# A nanobody against the flagellar chaperone FliS

The binder covers a largely nonpolar surface of the flagellar secretion chaperone FliS from Eubacteriales, formed by several helices and their adjoining loops and bordered by charged side chains. It is a nanobody (VHH), and at the start it meets this surface mainly through its CDR2 and CDR3 loops.

Target sequence: MNNAFSAYKKQSVTTLTPGEIVVRLYQEAERQLNRASYYIPLKNYEETNKALIKAQDVINALRSCLDMKIPVSKNLDSLYEYFNREIVEANVKKDKAKVDALLPMIAELREAFTEINSMSKEQMEAQEKSAQPAMQEQA

Starting binder sequence: EVQLVESGGGLVQPGRSLTLSCAASGFDINSRIVGWYRQAPGKQRELVAAILDDVSFYADSVKGRFTISRDNAKNSIYLQMNSLRPEDTALYYCAANNYFGGESYWGQGTQVTVSS

The predicted pose of the binder on its target:
């Protein structure tokens, strides 16, 4: 991993809110890359193209909700730009190896957000315990 | 001054439809991850549906029956709930989360009760 990615992982533990949706977005990107990796050697380029375009859509959704006032967002934005360039090149060349090289990078991001989501779930449960009587009164 | 205000909940019979609305104020919904969560009595809060840009997600239990949408001009998101079942009974929350550190915003919730 490059230094920008390592710095992101360190800051993510201290500054991120629970991100179930972000975890789901990384999972979807991985699913589509795996589909492309499957279809490329089969020469099913219609399905390859569909899968890689969907992966780009997911990466662009992740970019669209970056809060650029948060310092780590610049590093993530650069990383997502890299993913988009590599996906485009992999699609043009039908290059399975370039697709497969992205999977571990996205998996590390997913694992980082999954860990943060677990920690924030514990915090949310503690906060919910203190607020639960008010919510029950509203129901 | 951030608020999320849910509306549209109620008591309905199985098989009927409801539309939930969530109006956001004090922030732009495009700057946050926004979605619907629900919590049934005695259960953990779960993600129901979320929308970012042109990408939407659904829990497996609601896929094909629920549709999330947004209206950027009204700074609002919606949940169309069709073919409602008793197991959909829950308090439904609109939430706005930032996947980088920062404040998560939650509404007070709107009750949906599906009962014959």

Numbering runs sequentially along each chain and follows no antibody scheme. Nothing here is measured: all structures and outcomes are computed predictions. Each trial makes one or more replacements in the incumbent, the best binder so far, and is judged against it.

## CDR2 and CDR3 against the target helices

Trial 1 changes Phe57 to Leu in CDR2, and the result is superior by the score. The phenylalanine lies against target Ile21 and Arg24, whereas the leucine contacts Arg24 and Leu25. Binder Leu47, in the framework, also reaches target Arg24. A smaller aliphatic side chain may fit this helix more closely, and Leu57 is carried forward.

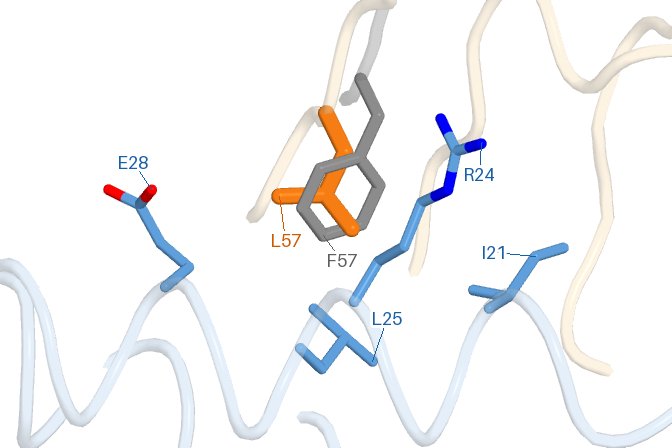
Phe57 to Leu, with the old side chain in gray, the new one in orange, and target Ile21, Arg24, Leu25 and Glu28 in blue. Each close-up shows one of several predicted models, with close polar atoms joined by dashes; the text follows the consensus of the predictions, so the two can differ.

Trial 2 combines Tyr99 to Leu, Gly102 to Ala and Glu103 to Gln, for a predicted loss. In the incumbent, Tyr99 sits among target Val22, Leu62, Cys65, Leu66, Tyr80 and Phe113 and hydrogen bonds to the Leu62 backbone. The other two positions have no consistent partners. The variant cannot be placed reliably, so its contacts cannot show which replacement is responsible.

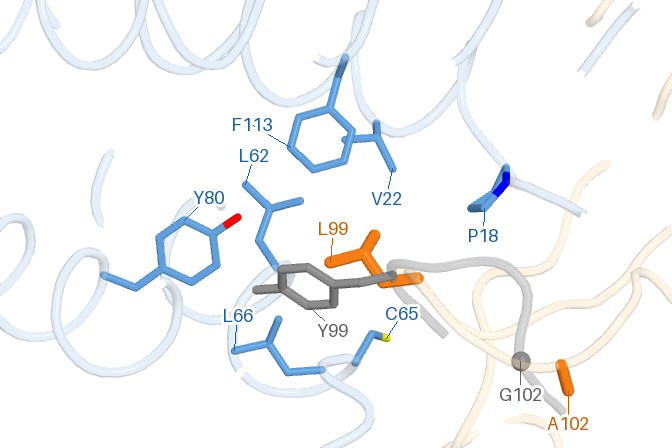
Tyr99 to Leu and Gly102 to Ala, with target Pro18, Val22, Leu62, Tyr80 and Phe113.

Trial 3, Val55 to Ser with Asn97 to Trp, is predicted to be very harmful. Beforehand, Val55 rests on target Asp57, Val58 and Ala61, and binder Asn97 on target Pro18. No dependable binding geometry emerges afterward. Serine may give up useful nonpolar contact, tryptophan may be too bulky, or both.

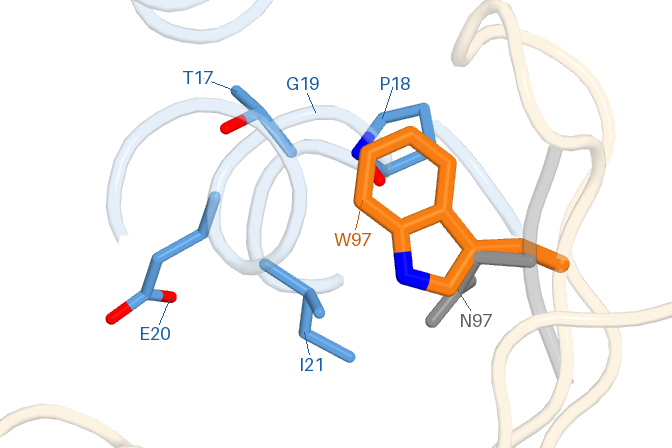
Asn97 to Trp, with the variant laid onto the earlier design's pose beside target Thr17 through Ile21.

Trial 4 changes Asn97 to Phe and Phe100 to Leu, giving a predicted gain. Position 97 still meets target Pro18, now with an aromatic ring, generally a good partner for proline. Leu100 retains target Val72, Leu76 and Phe113 and trades Ile70 for Ser73. Elsewhere, binder Leu52 reaches target Leu62 and the binder's Tyr58 backbone hydrogen bonds to target Arg24, while binder Leu47 and Tyr99 stop packing against target Arg24 and Tyr80, respectively. Both replacements enter the incumbent, though this trial cannot divide the credit.

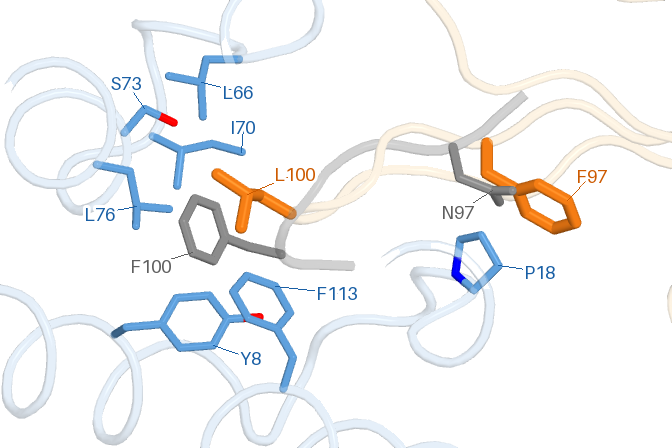
Phe100 to Leu and Asn97 to Phe, with target Pro18, Ile70, Ser73, Leu76 and Phe113.

Trial 5 brings together Leu52 to Ala, Tyr99 to Leu and Gly101 to Ser, and is predicted to be helpful. Leu52 lies against target Ala61, Leu62 and Cys65, while alanine only grazes that area. Leu99 lacks the tyrosine's hydrogen bonds to target Leu62 and Tyr80, but occupies much the same hydrophobic pocket and forms a backbone-to-backbone hydrogen bond with target Cys65. Ser101 brushes target Asp67 and Ile70, and binder Ile33, Leu47 and Leu57 pick up contact with target Cys65, Glu20 and Arg24, respectively.

All three replacements are kept. Since Leu99 also appears in the losing trial 2, its value may depend on its neighbours, or the accompanying replacements may decide both outcomes.

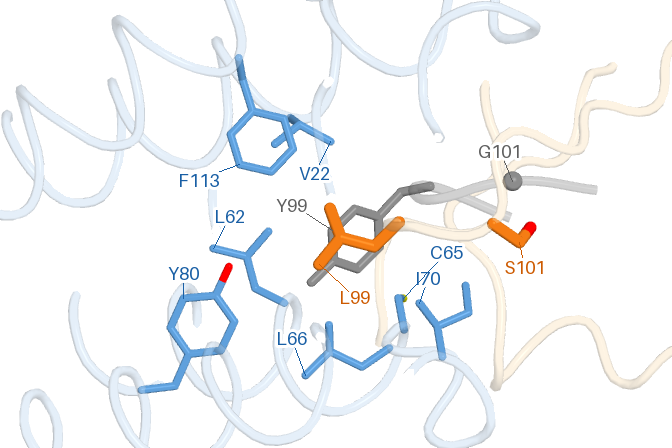
Tyr99 to Leu and Gly101 to Ser, with target Val22, Leu62, Cys65, Ile70 and Tyr80.

## Around target Pro18, Ile21 and Ala61

In trial 6, Arg32 to Met, Ala50 to Leu and Leu57 to Trp produce a large predicted loss. Position 32 skims target Cys65 either way. Leu50 extends beyond the alanine's partner, target Ile21, to Arg24 and Leu25, while Trp57 keeps target Arg24 and loses Leu25. The binder shifts, suggesting that two enlarged side chains crowd the same helix.

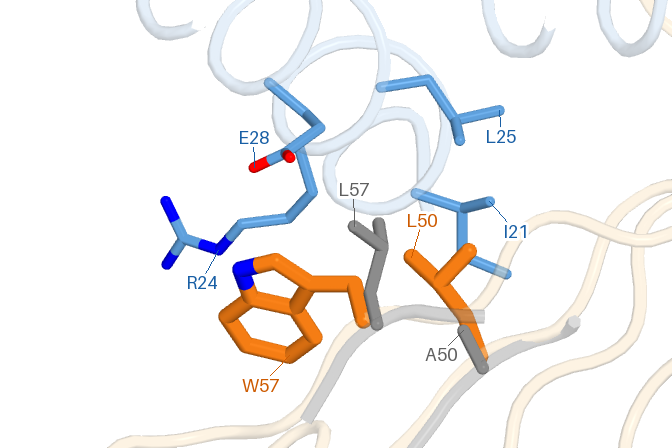
Leu57 to Trp and Ala50 to Leu, with target Ile21, Arg24, Leu25 and Glu28.

Trial 7, Ala50 to Asp with Phe97 to Thr, is inferior by the score. The binder adopts a different pose, in which Asp50 forms salt bridges with target Arg24 and Arg31 and Thr97 only grazes target Leu16. The former contacts of these positions with target Ile21 and Pro18 are gone, and the charge pairs apparently do not make up for them.

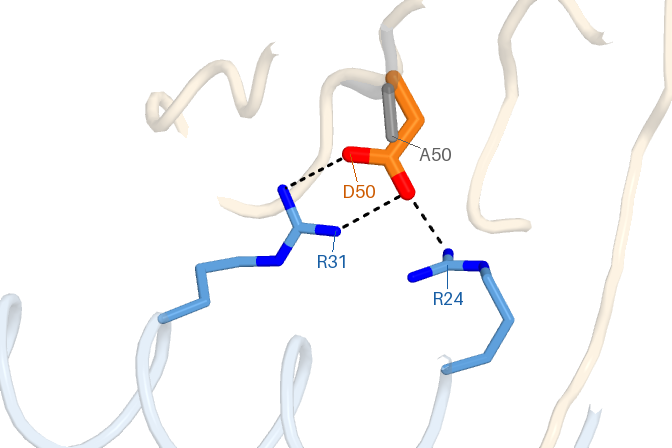
Ala50 to Asp, with the old binder laid onto the new pose beside target Arg24 and Arg31.

Trial 8 changes Ser31 to Tyr and Phe97 to Tyr, and is predicted to be harmful. Despite its size, Tyr31 stays in marginal contact around target Ser64 and Cys65. Tyr97 keeps target Pro18 but exchanges Ile21 for Gly19 and Val22. The binder shifts and gains contacts with target Pro18 and Leu25, yet Leu47 leaves target Glu20 and Leu99 loses its backbone bond to target Cys65. Accommodating either tyrosine may disturb the fit farther away.

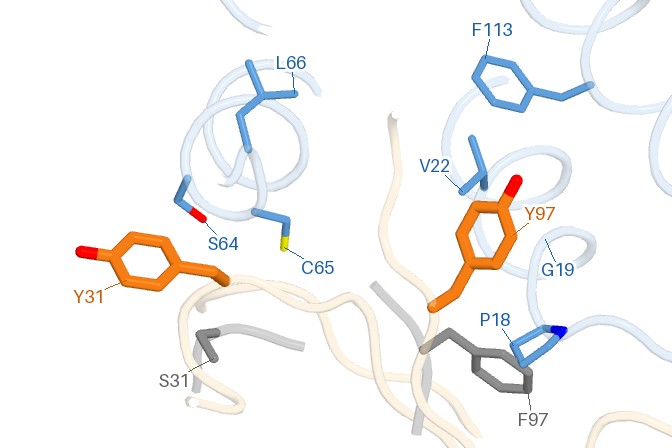
Phe97 to Tyr and Ser31 to Tyr, with target Pro18, Gly19, Val22, Ser64 and Cys65.

Trial 9 pairs Arg32 to Ile with Val55 to Leu and is far inferior by the score. Position 32 remains at the fringe of target Cys65. Leu55 keeps the valine's contacts with target Asp57, Val58 and Ala61 but loses Leu25. So small a difference does not explain the size of the loss.

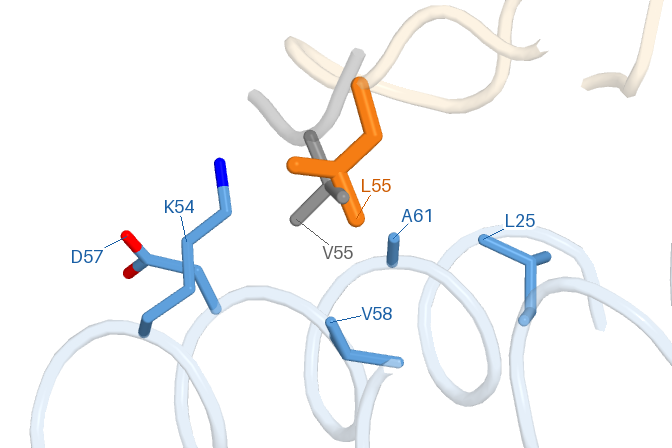
Val55 to Leu, with target Leu25, Lys54, Asp57, Val58 and Ala61.

Trial 10 introduces Val55 to Ser, Leu57 to Tyr and Phe97 to Trp, and the predicted loss is large. The original side chains cover a patch running from target Pro18 and Ile21 across Leu25 to Val58 and Ala61. The variant's placement is too uncertain to read. Ser55 and Trp97 occur together here as in trial 3, which casts suspicion on the pair without separating them.

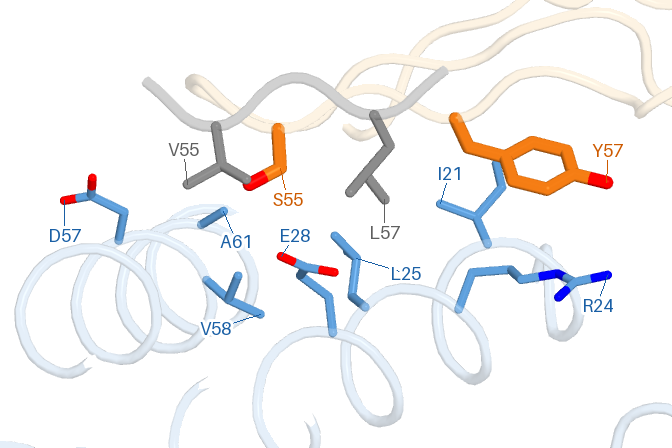
Val55 to Ser and Leu57 to Tyr, with target Arg24, Leu25, Asp57, Val58 and Ala61.

## The pocket at target Leu76 and the CDR1 contacts

Trial 11 returns Leu100 to Phe on its own, a predicted loss. Leucine contacts target Tyr8, Leu66, Val72, Ser73, Leu76 and Phe113. The ring keeps most of these but swaps Ser73 for Ile70, and binder Leu99 loses target Phe113. Leucine thus appears to share the space better with its neighbour.

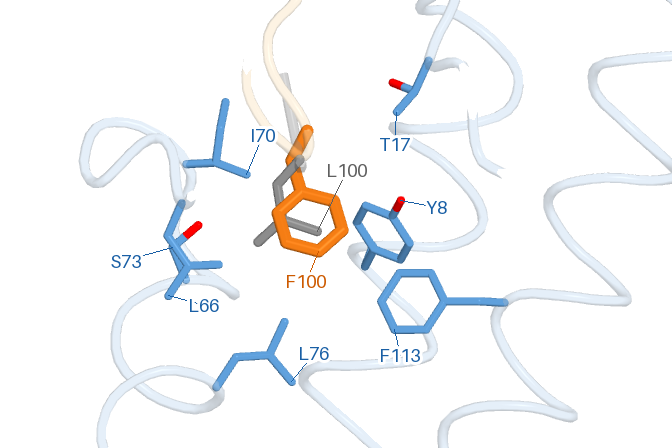
Leu100 to Phe, with target Tyr8, Leu66, Ile70, Ser73, Leu76 and Phe113.

Trial 12, Leu100 to Ile, is inferior by the score. Isoleucine holds target Leu66 and Leu76 and adds Ile70, but misses Tyr8, Val72, Ser73 and Phe113. The backbone bond from binder Leu99 to target Cys65 also disappears. Because the two side chains are isomers, shape probably matters here beyond hydrophobicity.

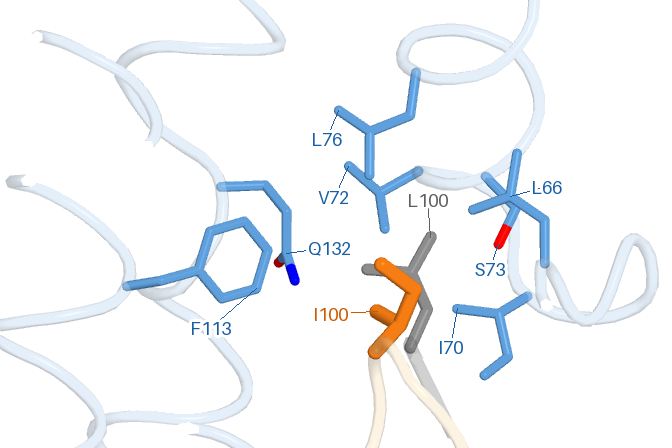
Leu100 to Ile, with target Leu66, Ile70, Val72, Ser73, Leu76 and Phe113.

Trial 13 changes Ile33 to Trp and Leu100 to Asn, and is predicted to be strongly harmful. Trp33 keeps target Ile21, leaves Cys65, and reaches Leu25 and Ala61, hydrogen bonding to the latter's backbone. Asn100 hydrogen bonds to target Ser73 and the Asp67 backbone but abandons most of the leucine's nonpolar partners. The binder shifts, and Leu99 loses target Leu62 and its bond to Cys65. The added hydrogen bonds seem a poor exchange for hydrophobic burial.

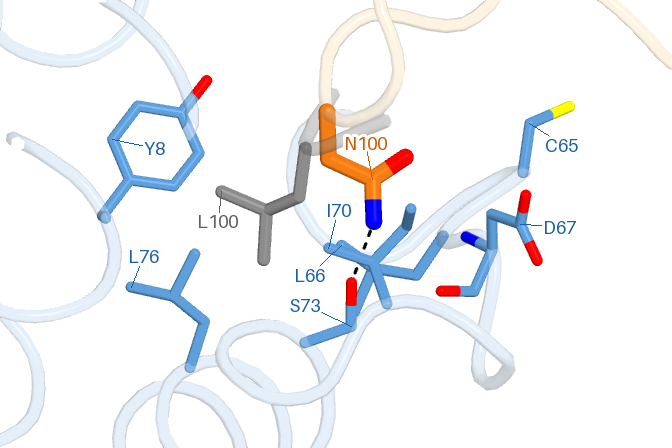
Leu100 to Asn, with target Tyr8, Leu66, Asp67, Ser73 and Leu76.

In trial 14, Gly35 to Trp gives a large predicted loss. The glycine lies just within reach of target Ile21, and with tryptophan no trustworthy complex is obtained. There is probably no room for an indole, either at the interface or within the nanobody.

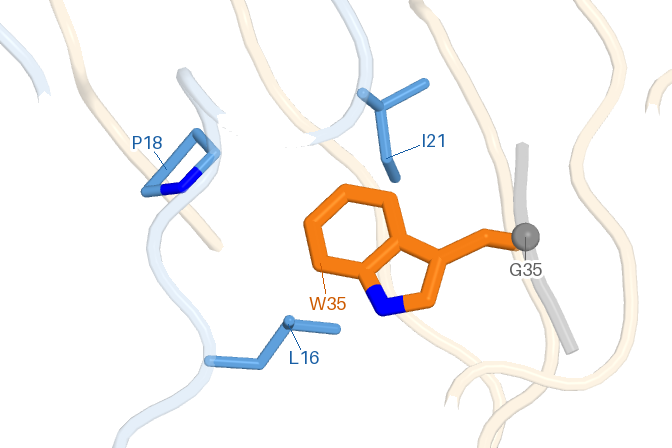
Gly35 to Trp, with target Leu16, Pro18 and Ile21.

Trial 15 combines Leu100 to Phe with Gly102 to Ala and is predicted to be harmful. Position 102 only brushes target Thr15, before and after. Phe100 gains target Ile70 at the expense of Tyr8 and Ser73, and binder Leu99 again loses target Phe113. The resemblance to trial 11 points to the phenylalanine.

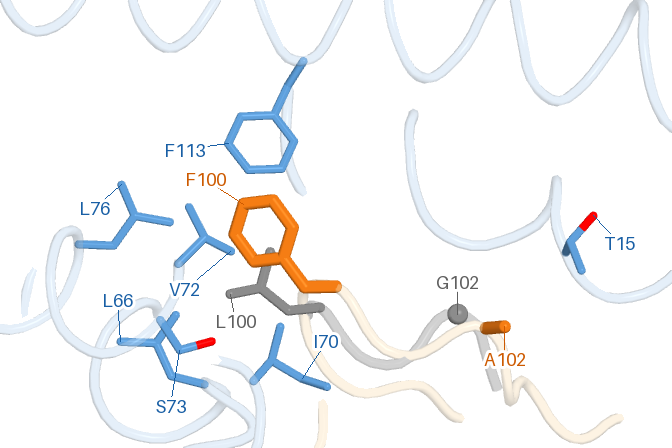
Leu100 to Phe and Gly102 to Ala, with target Thr15, Ile70, Ser73, Leu76 and Phe113.

Trial 16, Ile33 to Ala with Leu100 to Phe, is predicted to be harmless, about level with the incumbent, which stays. Alanine retains only faint contact with target Ile21 and Cys65. Phe100 sits differently, leaving target Tyr8, Val72 and Ser73 for Leu16, Val22 and Cys65. Binder Leu99 gains target Ile21 but loses Leu62, Leu66 and the Cys65 bond. Space freed at position 33 may let CDR3 rearrange and offset the cost of the ring.

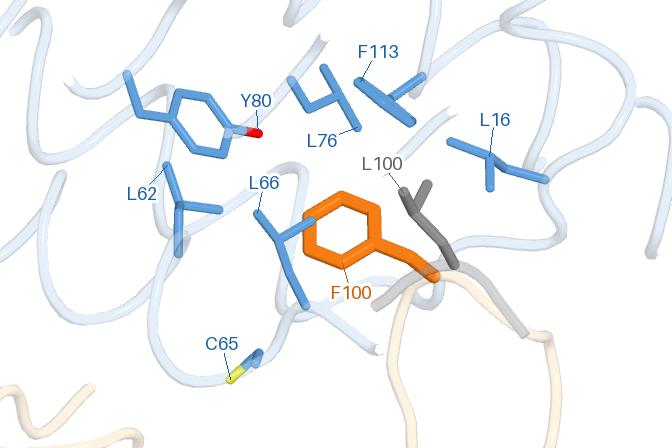
Leu100 to Phe, with target Leu16, Cys65, Leu66, Leu76 and Phe113.

## From target Val58 to the Asp67 loop

Trial 17 changes Val55 to Ile and Phe97 to Asn, and the variant is far inferior by the score. Ile55 preserves the valine's contacts with target Leu25, Asp57, Val58 and Ala61. Asn97 merely skims target Thr17 and Pro18, where the ring lies firmly on Pro18 and Ile21. Loss of that packing is the more visible cause, though a cost from isoleucine cannot be excluded.

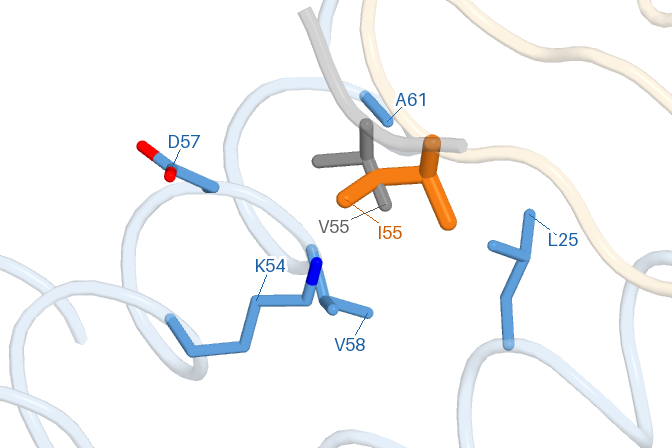
Val55 to Ile, with target Leu25, Lys54, Asp57, Val58 and Ala61.

Trial 18 pairs Asp53 to Gly with Asn98 to Gln, for a predicted gain. Asp53 rests on target Ala61, whereas glycine only grazes Ala61 and Ser64. Gln98 keeps the asparagine's contact with target Asp67 and adds a hydrogen bond to the Leu66 backbone, plausibly through its longer reach. Removing a charge from beside a nonpolar residue may also help. Both replacements are carried forward.

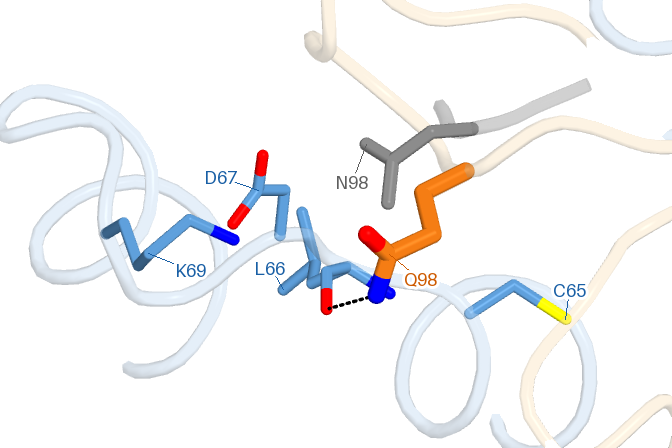
Asn98 to Gln, with target Cys65, Leu66, Asp67 and Lys69.

## The whole interface

The best design is the incumbent after trial 18, far superior to the start by the score and with a confidently predicted interface. It carries Ala52, Gly53, Leu57, Phe97, Gln98, Leu99, Leu100 and Ser101.

Final binder sequence: EVQLVESGGGLVQPGRSLTLSCAASGFDINSRIVGWYRQAPGKQRELVAAIAGDVSLYADSVKGRFTISRDNAKNSIYLQMNSLRPEDTALYYCAAFQLLSGESYWGQGTQVTVSS

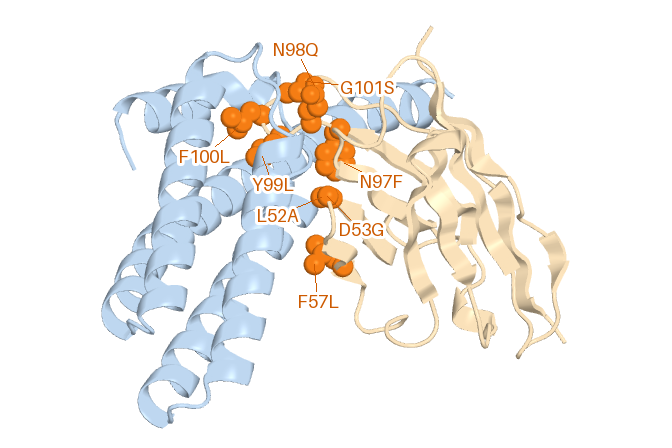
The final complex, with the target in pale blue, the binder in pale orange, and side chains that differ from the start as orange spheres.

The predictions favor a CDR3 that fits nonpolar side chains closely to FliS. Phe97 covers target Pro18 and Ile21, Leu99 fills the pocket of target Val22, Leu62, Leu66, Tyr80 and Phe113, and Leu100 lies among target Tyr8, Val72 and Leu76. Hydrogen bonds accompany this packing: Gln98 to the target Leu66 backbone, Ser101 to target Asp67, the Leu99 backbone to target Cys65 and Asp67, and the Leu100 backbone to target Tyr8.

Along the helices, the predictions favor small to medium aliphatic side chains. Binder Ile33, Leu47 and Ala50 surround target Ile21, Val55 spans target Leu25, Val58 and Ala61, and Leu57 meets target Arg24 and Leu25. Single replacements support leucine at 57 and 100 and glycine over tryptophan at 35, while the other preferences rest on combined changes and are less certain.

The predictions disfavor designs that add bulk at binder positions 33, 35, 50 or 57, depart from Val55 or Phe97, or trade nonpolar packing for salt bridges or hydrogen bonds at 50 or 100. Polar contacts appear most useful when they leave the hydrophobic fit intact.